# Fitting an antibody to a BED-type domain

Our target is a BED-type domain-containing protein, or possibly a single domain of it. The site centers on a helix and the loop leading into it, with nearby strands supplying positive charges. Every structure and binding effect we discuss is a model's presumably reasonable estimate, and none has been measured.

Here is the target: MPSTTTSKVSRWDQHGREHVVHVQKAGVQRQLTCDTCGWTRKAQFLPWLKAEEHLAQEHQATVDPSASAT

And here is our starting antibody Fv: VH: EVQLVQSGAEVKKPGESLKISCQAFGYSITDDYMEWIRQMPGQGLEWIGLINPKLGIINYNENFKGQATLSADKSSSTAYLQWSSLKASDTAMYFCARLNTSEDVPIPRTYWGQGTMVTVSS VL: DVVMTQTPLSLPVTPGEPASISCTSGQSDLFSDIGSYLHWYLQKPGQSPKLLIYKASNRASGVPDRFSGSGSGTDFTLKISRVEAEDVGVYFCSQTEQPPFTFGQGTKLEIK

Backbone model:
Amino acid sequence: MPSTTTSKVSRWDQHGREHVVHVQKAGVQRQLTCDTCGWTRKAQFLPWLKAEEHLAQEHQATVDPSASAT
Amino acid sequence: EVQLVQSGAEVKKPGESLKISCQAFGYSITDDYMEWIRQMPGQGLEWIGLINPKLGIINYNENFKGQATLSADKSSSTAYLQWSSLKASDTAMYFCARLNTSEDVPIPRTYWGQGTMVTVSS
Amino acid sequence: DVVMTQTPLSLPVTPGEPASISCTSGQSDLFSDIGSYLHWYLQKPGQSPKLLIYKASNRASGVPDRFSGSGSGTDFTLKISRVEAEDVGVYFCSQTEQPPFTFGQGTKLEIK
């Protein structure tokens, strides 16, 4: 089966708006693209965490309903 | 120089709670993520979760949700792991580790605490 | 969860001989290309784990040249060209692409 070449990280802000960073294969690295502001970068080590950082810092989007069982 | 110093070994009974600390020297815990990882006797490493105190980001391993709680005190540069209602199967060495967030510094988890042995027995 | 599978789990070696440890991310690795996020650790008896190799092939500071890492995609190898007594311990591979971060089961290297 061919490998997956894209995924995403979603978080919601305090107004209930969803913000999404797409994670895309870029050779052996991952390229991150934010739907809200068009921010992009390549991640060397921590692609998922860098996506979460962007969502938190730039969009105050820290809520993850799928993780809210705590 | 960077150093992570953990609180001392603990002996607990089933049903008790745990709070262990990891104090950072040589940097502020607001600079990076702090991970928690445990190792049951004679076994492999299990990732518990991580915290970024500056951004308020916390990720838990699903297997430990409802049991583990991560927190930090920025003023003392100290991270904490709390564990509710301990079982004998929670007997393990608990480690903290600094997870470097710099994309141009290629050294994840270069610094680990010395470990805190937690023994849970009746 | 990205499952990391190590082989062998037990590795008795005569001093001076080579050793090889395999780590595979398998079907649970959705991108099937984890090399930039794959790292190797050594835990010596009674100690915390220590970084040996990062990003599949880069030696950490102070790690002897006899240690090397290789591989791509989902299959990776740690090699020790000539095992010394100080190399005894448990070797773990690890991924840091996506939470939960995961480790291989560990390979216990012993002198026989």

Numbering runs sequentially along each chain, not by an antibody scheme. I label the antibody's residues heavy or light; the others belong to the target. Each round starts from the best design so far.

## 1. Heavy S102M, light H39Y

Applied to the starting design, heavy S102M with light H39Y is predicted to disfavor binding. Light Tyr39 rests against Phe45, as the histidine did. Heavy Ser102 only grazed that ring, and methionine finds no lasting partner. Light Glu97 also loses its backbone hydrogen bond to Trp48, so the added bulk seems to buy nothing.

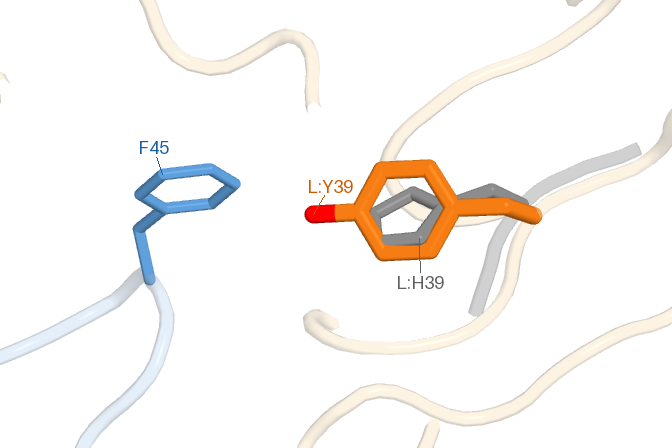
Light H39Y beside Phe45, with the old side chain gray, the new one orange and the target blue. Dashes in these pictures mark polar contacts in a single prediction; the description keeps to bonds found in a majority of the models.

## 2. Heavy P106M, light D33I

The variant with heavy P106M and light D33I is expected to associate about as readily as the starting design. Methionine takes over proline's contact with Phe45. Isoleucine gives up light Asp33's salt bridge to Lys25 and its contacts with Val28 and Arg30. Light Ser36 switches from Val28 to Gln44, which may partly compensate.

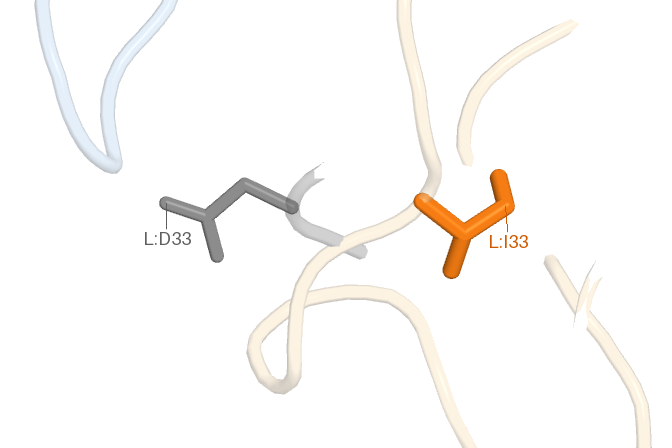
Light D33I, with the old binder overlaid on the new pose and no target residue near enough to draw.

## 3. Heavy Y33A

For heavy Y33A, predicted affinity falls steeply. This CDR-H1 tyrosine lies against Leu49 and Glu53 on the helix and hydrogen-bonds to Glu53. Alanine reaches neither, and heavy Leu50 slips from Leu49 to Trp48. A methyl group is probably too little to fill this space.

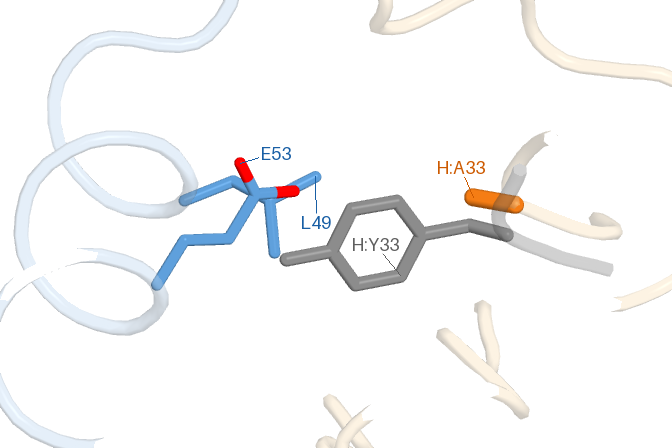
Heavy Y33A with target Leu49 and Glu53.

## 4. Light S36N/Y37N

Light S36N/Y37N is predicted to favor binding, and we carry it forward. In CDR-L1, light Asn36 leans on Val28, where serine bonded to the backbone. Light Tyr37 had spread across Arg30, Gln44, Phe45 and Pro47, bonding to the backbone of Arg30 and Ala43; asparagine instead bonds to the backbone of Gln44.

Meanwhile, heavy Glu103 gains a salt bridge to Lys50. Perhaps a smaller polar side chain lets the loops settle better, though we cannot separate the two mutations.

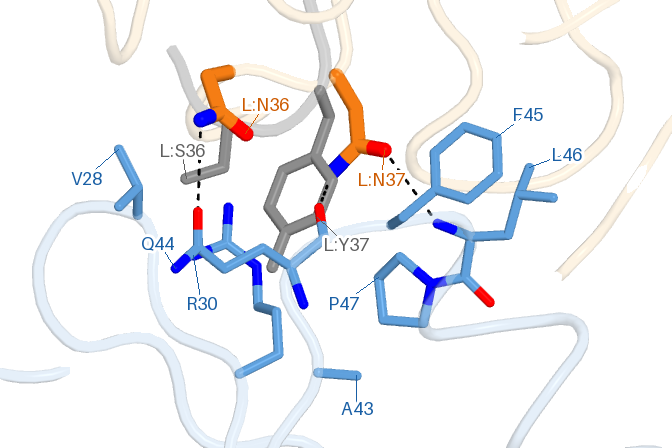
Light S36N/Y37N among target Val28, Arg30 and the stretch from Ala43 to Pro47.

## 5. Light D29S

With light D29S, the antibody should associate about as readily as the best design so far, according to the model. Neither side chain holds on to the target, so this CDR-L1 charge appears dispensable. We keep the round 4 design.

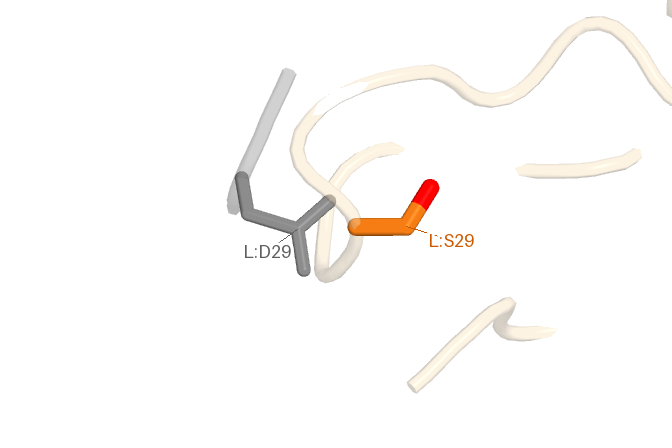
Light D29S, with no target residue close enough to show.

## 6. Heavy P106E

Heavy P106E improves predicted affinity and joins our design. Like proline, glutamate lies against Phe45, but it also forms a salt bridge with Lys50. Nearby in CDR-H3, heavy Glu103 trades backbone hydrogen bonds for a salt bridge to Arg41. Glutamate plausibly suits this spot because its methylene groups can cover the ring while its tip meets a positive charge.

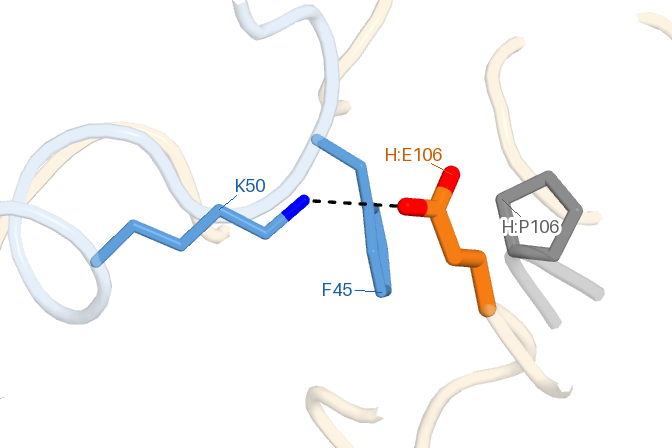
Heavy P106E with target Phe45 and Lys50.

## 7. Heavy L55E, light T96H

Together, heavy L55E and light T96H are predicted to disfavor binding. In CDR-H2, glutamate gains a hydrogen bond to Gln57 but abandons leucine's packing on Glu53, possibly because like charges repel. Light His96 touches Leu46 as threonine did, yet light Phe101 loses hold of that leucine. Either mutation could be responsible.

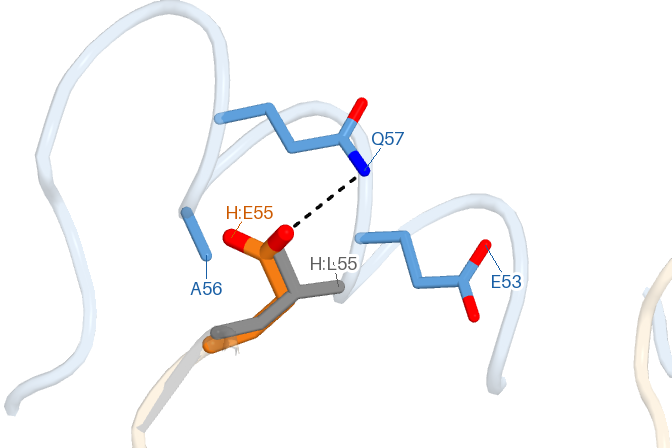
Heavy L55E near target Glu53, Ala56 and Gln57.

## 8. Light F31L

The light F31L variant is expected to associate as readily as the best design so far. Light Phe31 began with broad contacts, including the target's N-terminal stretch and Trp48, but by now none persists. Leucine makes none either, which probably explains why the ring is not missed.

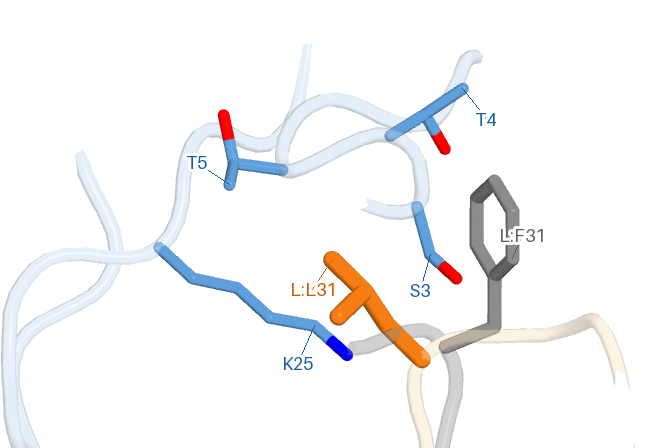
Light F31L near target Ser3, Thr4, Thr5 and Lys25.

## 9. Heavy G56V, light L30Y/K55T/F101W

For heavy G56V with light L30Y/K55T/F101W, predicted affinity declines. Heavy position 56 still only brushes Thr62, light position 30 stays unengaged, and light Thr55 keeps lysine's contact with Phe45. In CDR-L3, light Phe101 touched both Leu46 and Leu49, whereas tryptophan keeps only Leu46. The larger ring may fit poorly, but four simultaneous mutations leave the cause open.

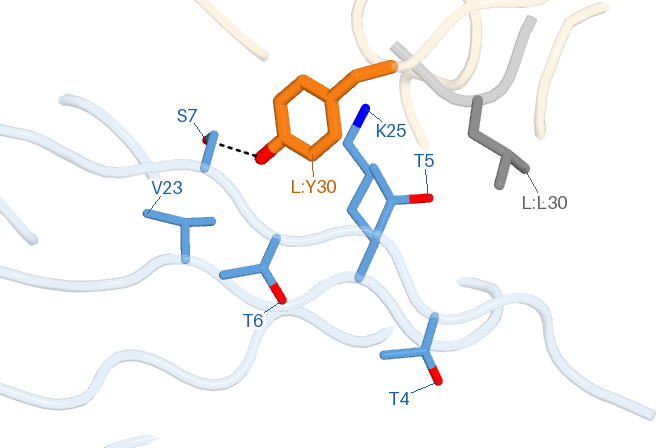
Light L30Y near target Thr4 through Ser7, Val23 and Lys25.

## 10. Heavy Y33Q, light L30I

Heavy Y33Q with light L30I comes out neutral for predicted binding, so we leave it behind. Glutamine only skims Leu49 and Glu53, without tyrosine's hydrogen bond, and light position 30 remains unengaged. Remember how costly alanine was at heavy 33. Glutamine may fill enough of the space, although the surrounding design has changed too.

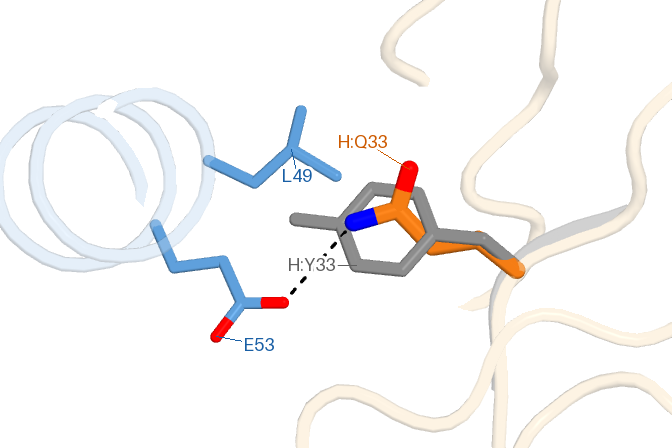
Heavy Y33Q with target Leu49 and Glu53.

## 11. Heavy T101S/E103D, light L30I/Q98K

The variant combining heavy T101S/E103D and light L30I/Q98K is predicted to associate more readily, and becomes the best design so far. Heavy Ser101 gives up threonine's contact with Leu46, keeps the hydrogen bond to Glu53, and bonds to Lys50 through its backbone. Heavy Asp103 forms salt bridges with both Arg41 and Lys50, where glutamate reached only Arg41.

Light Lys98 lies against Trp48 as glutamine did, light Ile30 stays unengaged, and light Glu97 regains its backbone bond to Trp48. The shorter CDR-H3 side chains may fit the charged patch better, but no mutation earns the credit alone.

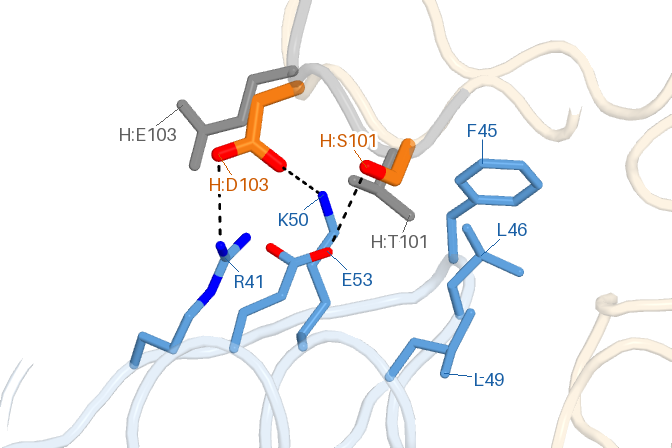
Heavy T101S/E103D with target Arg41, Phe45, Leu46, Leu49, Lys50 and Glu53.

## 12. Heavy L55N/I57N, light D33F/N37Y

With heavy L55N/I57N and light D33F/N37Y, predicted affinity drops sharply and the pose shifts. Both heavy asparagines still touch the helix, but isoleucine's contacts with Glu52 and Ala56 disappear. Light Phe33 loses aspartate's hold on Lys25 and Arg30. Light Tyr37 packs against Phe45 and keeps the bond to Gln44's backbone, but loses the one to Leu46. Disturbing both sides of the site at once may be too much.

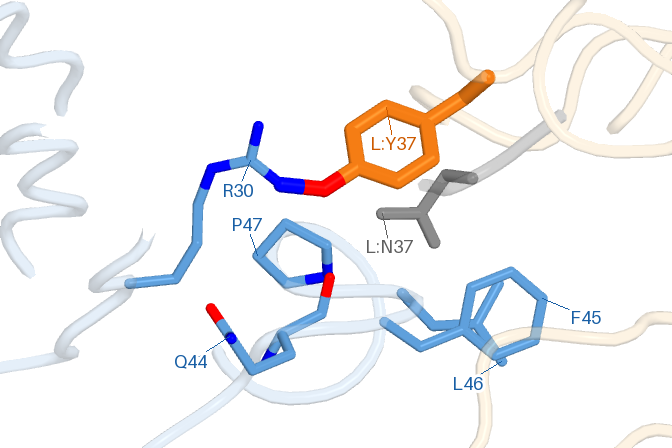
Light N37Y with target Arg30 and Gln44 through Pro47.

## 13. Heavy I107V

Heavy I107V is neutral for predicted binding. Isoleucine and valine both merely graze Phe45, so removing a carbon presumably matters little. Light Glu97 loses its salt bridge to Lys25 at no evident cost, and we stay with the round 11 design.

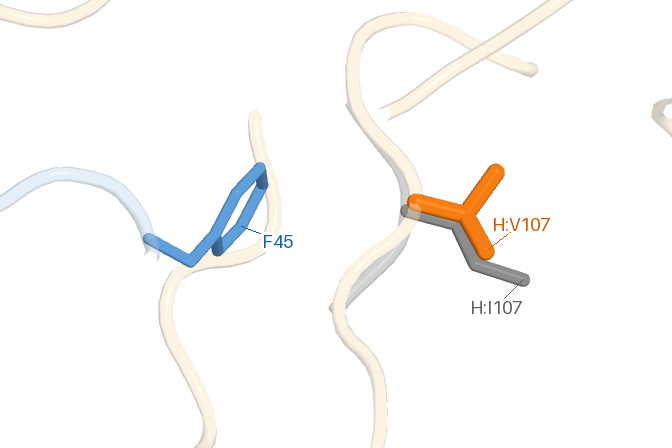
Heavy I107V beside target Phe45.

## 14. Light N36L

The light N36L variant is expected to associate about as readily as the best design so far. Leucine keeps the contact with Val28 but cannot make asparagine's hydrogen bond to Gln44. That bond therefore seems optional, at least when a nonpolar side chain covers the valine.

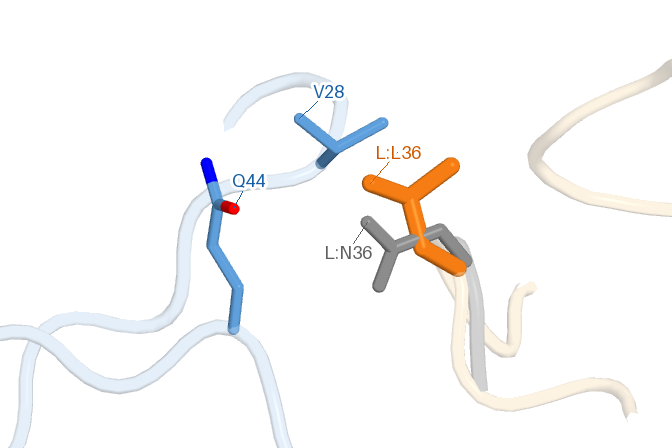
Light N36L with target Val28 and Gln44.

## 15. Heavy E106D, light I34L

For heavy E106D with light I34L, predicted affinity declines. Aspartate stays on Phe45 and forms a salt bridge to Lys50, which heavy Glu106 was no longer making. Light position 34 hardly touches Arg30 either way. However, heavy Ser101 loses its backbone bond to Lys50, and light Glu97 lets go of Trp48. Those losses may outweigh the new charge pair.

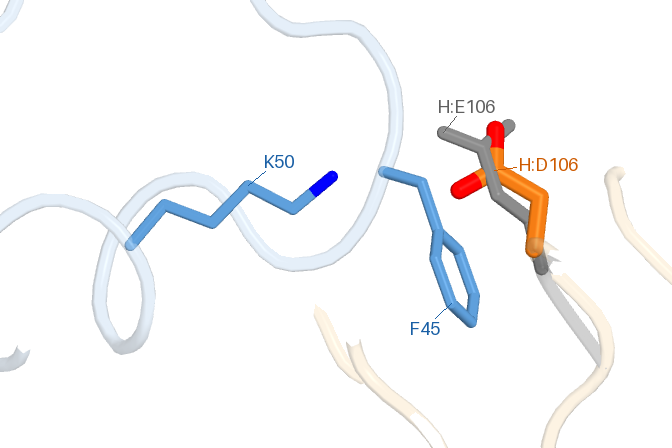
Heavy E106D with target Phe45 and Lys50.

## What this target wants

Our best design comes from round 11, carrying heavy T101S/E103D/P106E and light L30I/S36N/Y37N/Q98K. Its modelled interface is confident, and it is predicted to bind far better than the start.

Here is its sequence: VH: EVQLVQSGAEVKKPGESLKISCQAFGYSITDDYMEWIRQMPGQGLEWIGLINPKLGIINYNENFKGQATLSADKSSSTAYLQWSSLKASDTAMYFCARLNSSDDVEIPRTYWGQGTMVTVSS VL: DVVMTQTPLSLPVTPGEPASISCTSGQSDIFSDIGNNLHWYLQKPGQSPKLLIYKASNRASGVPDRFSGSGSGTDFTLKISRVEAEDVGVYFCSQTEKPPFTFGQGTKLEIK

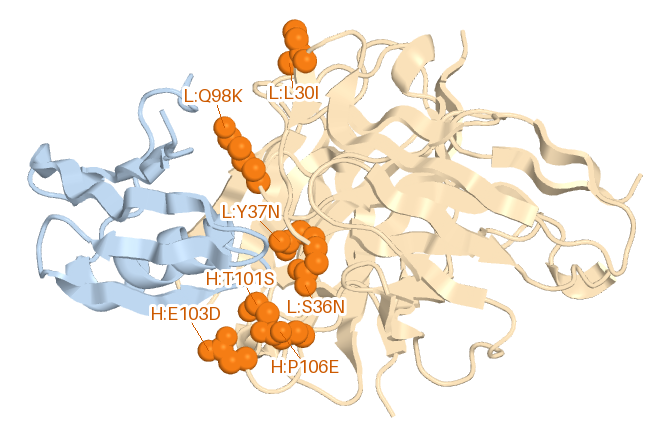
The final complex, with the target pale blue, the antibody pale orange and the mutated side chains as orange spheres.

So what do the predictions favor? First, cover the hydrophobic center. Heavy Glu106 and Pro108 and light His39 meet Phe45, heavy Leu99 meets Leu46, heavy Leu50 and light Phe101 meet Leu49, and light residues 97 to 99 lie against Trp48. Along the helix, keep a substantial side chain at heavy 33, and preferably nonpolar ones at heavy 55 and 57.

Second, answer the positive charges with acids: heavy Asp103 for Arg41 and Lys50, glutamate at heavy 106 nearby, and light Asp33 and Glu97 toward Lys25 and Arg30. Small polar residues at heavy 101 and light 37 supply hydrogen bonds, while light 29, 31 and 36 and heavy 107 tolerate the substitutions we tried.

The clearest thing to avoid is alanine at heavy 33. More tentatively, because those mutations came in groups, the predictions discourage an acid at heavy 55 and bulkier rings at light 37, 39 and 101.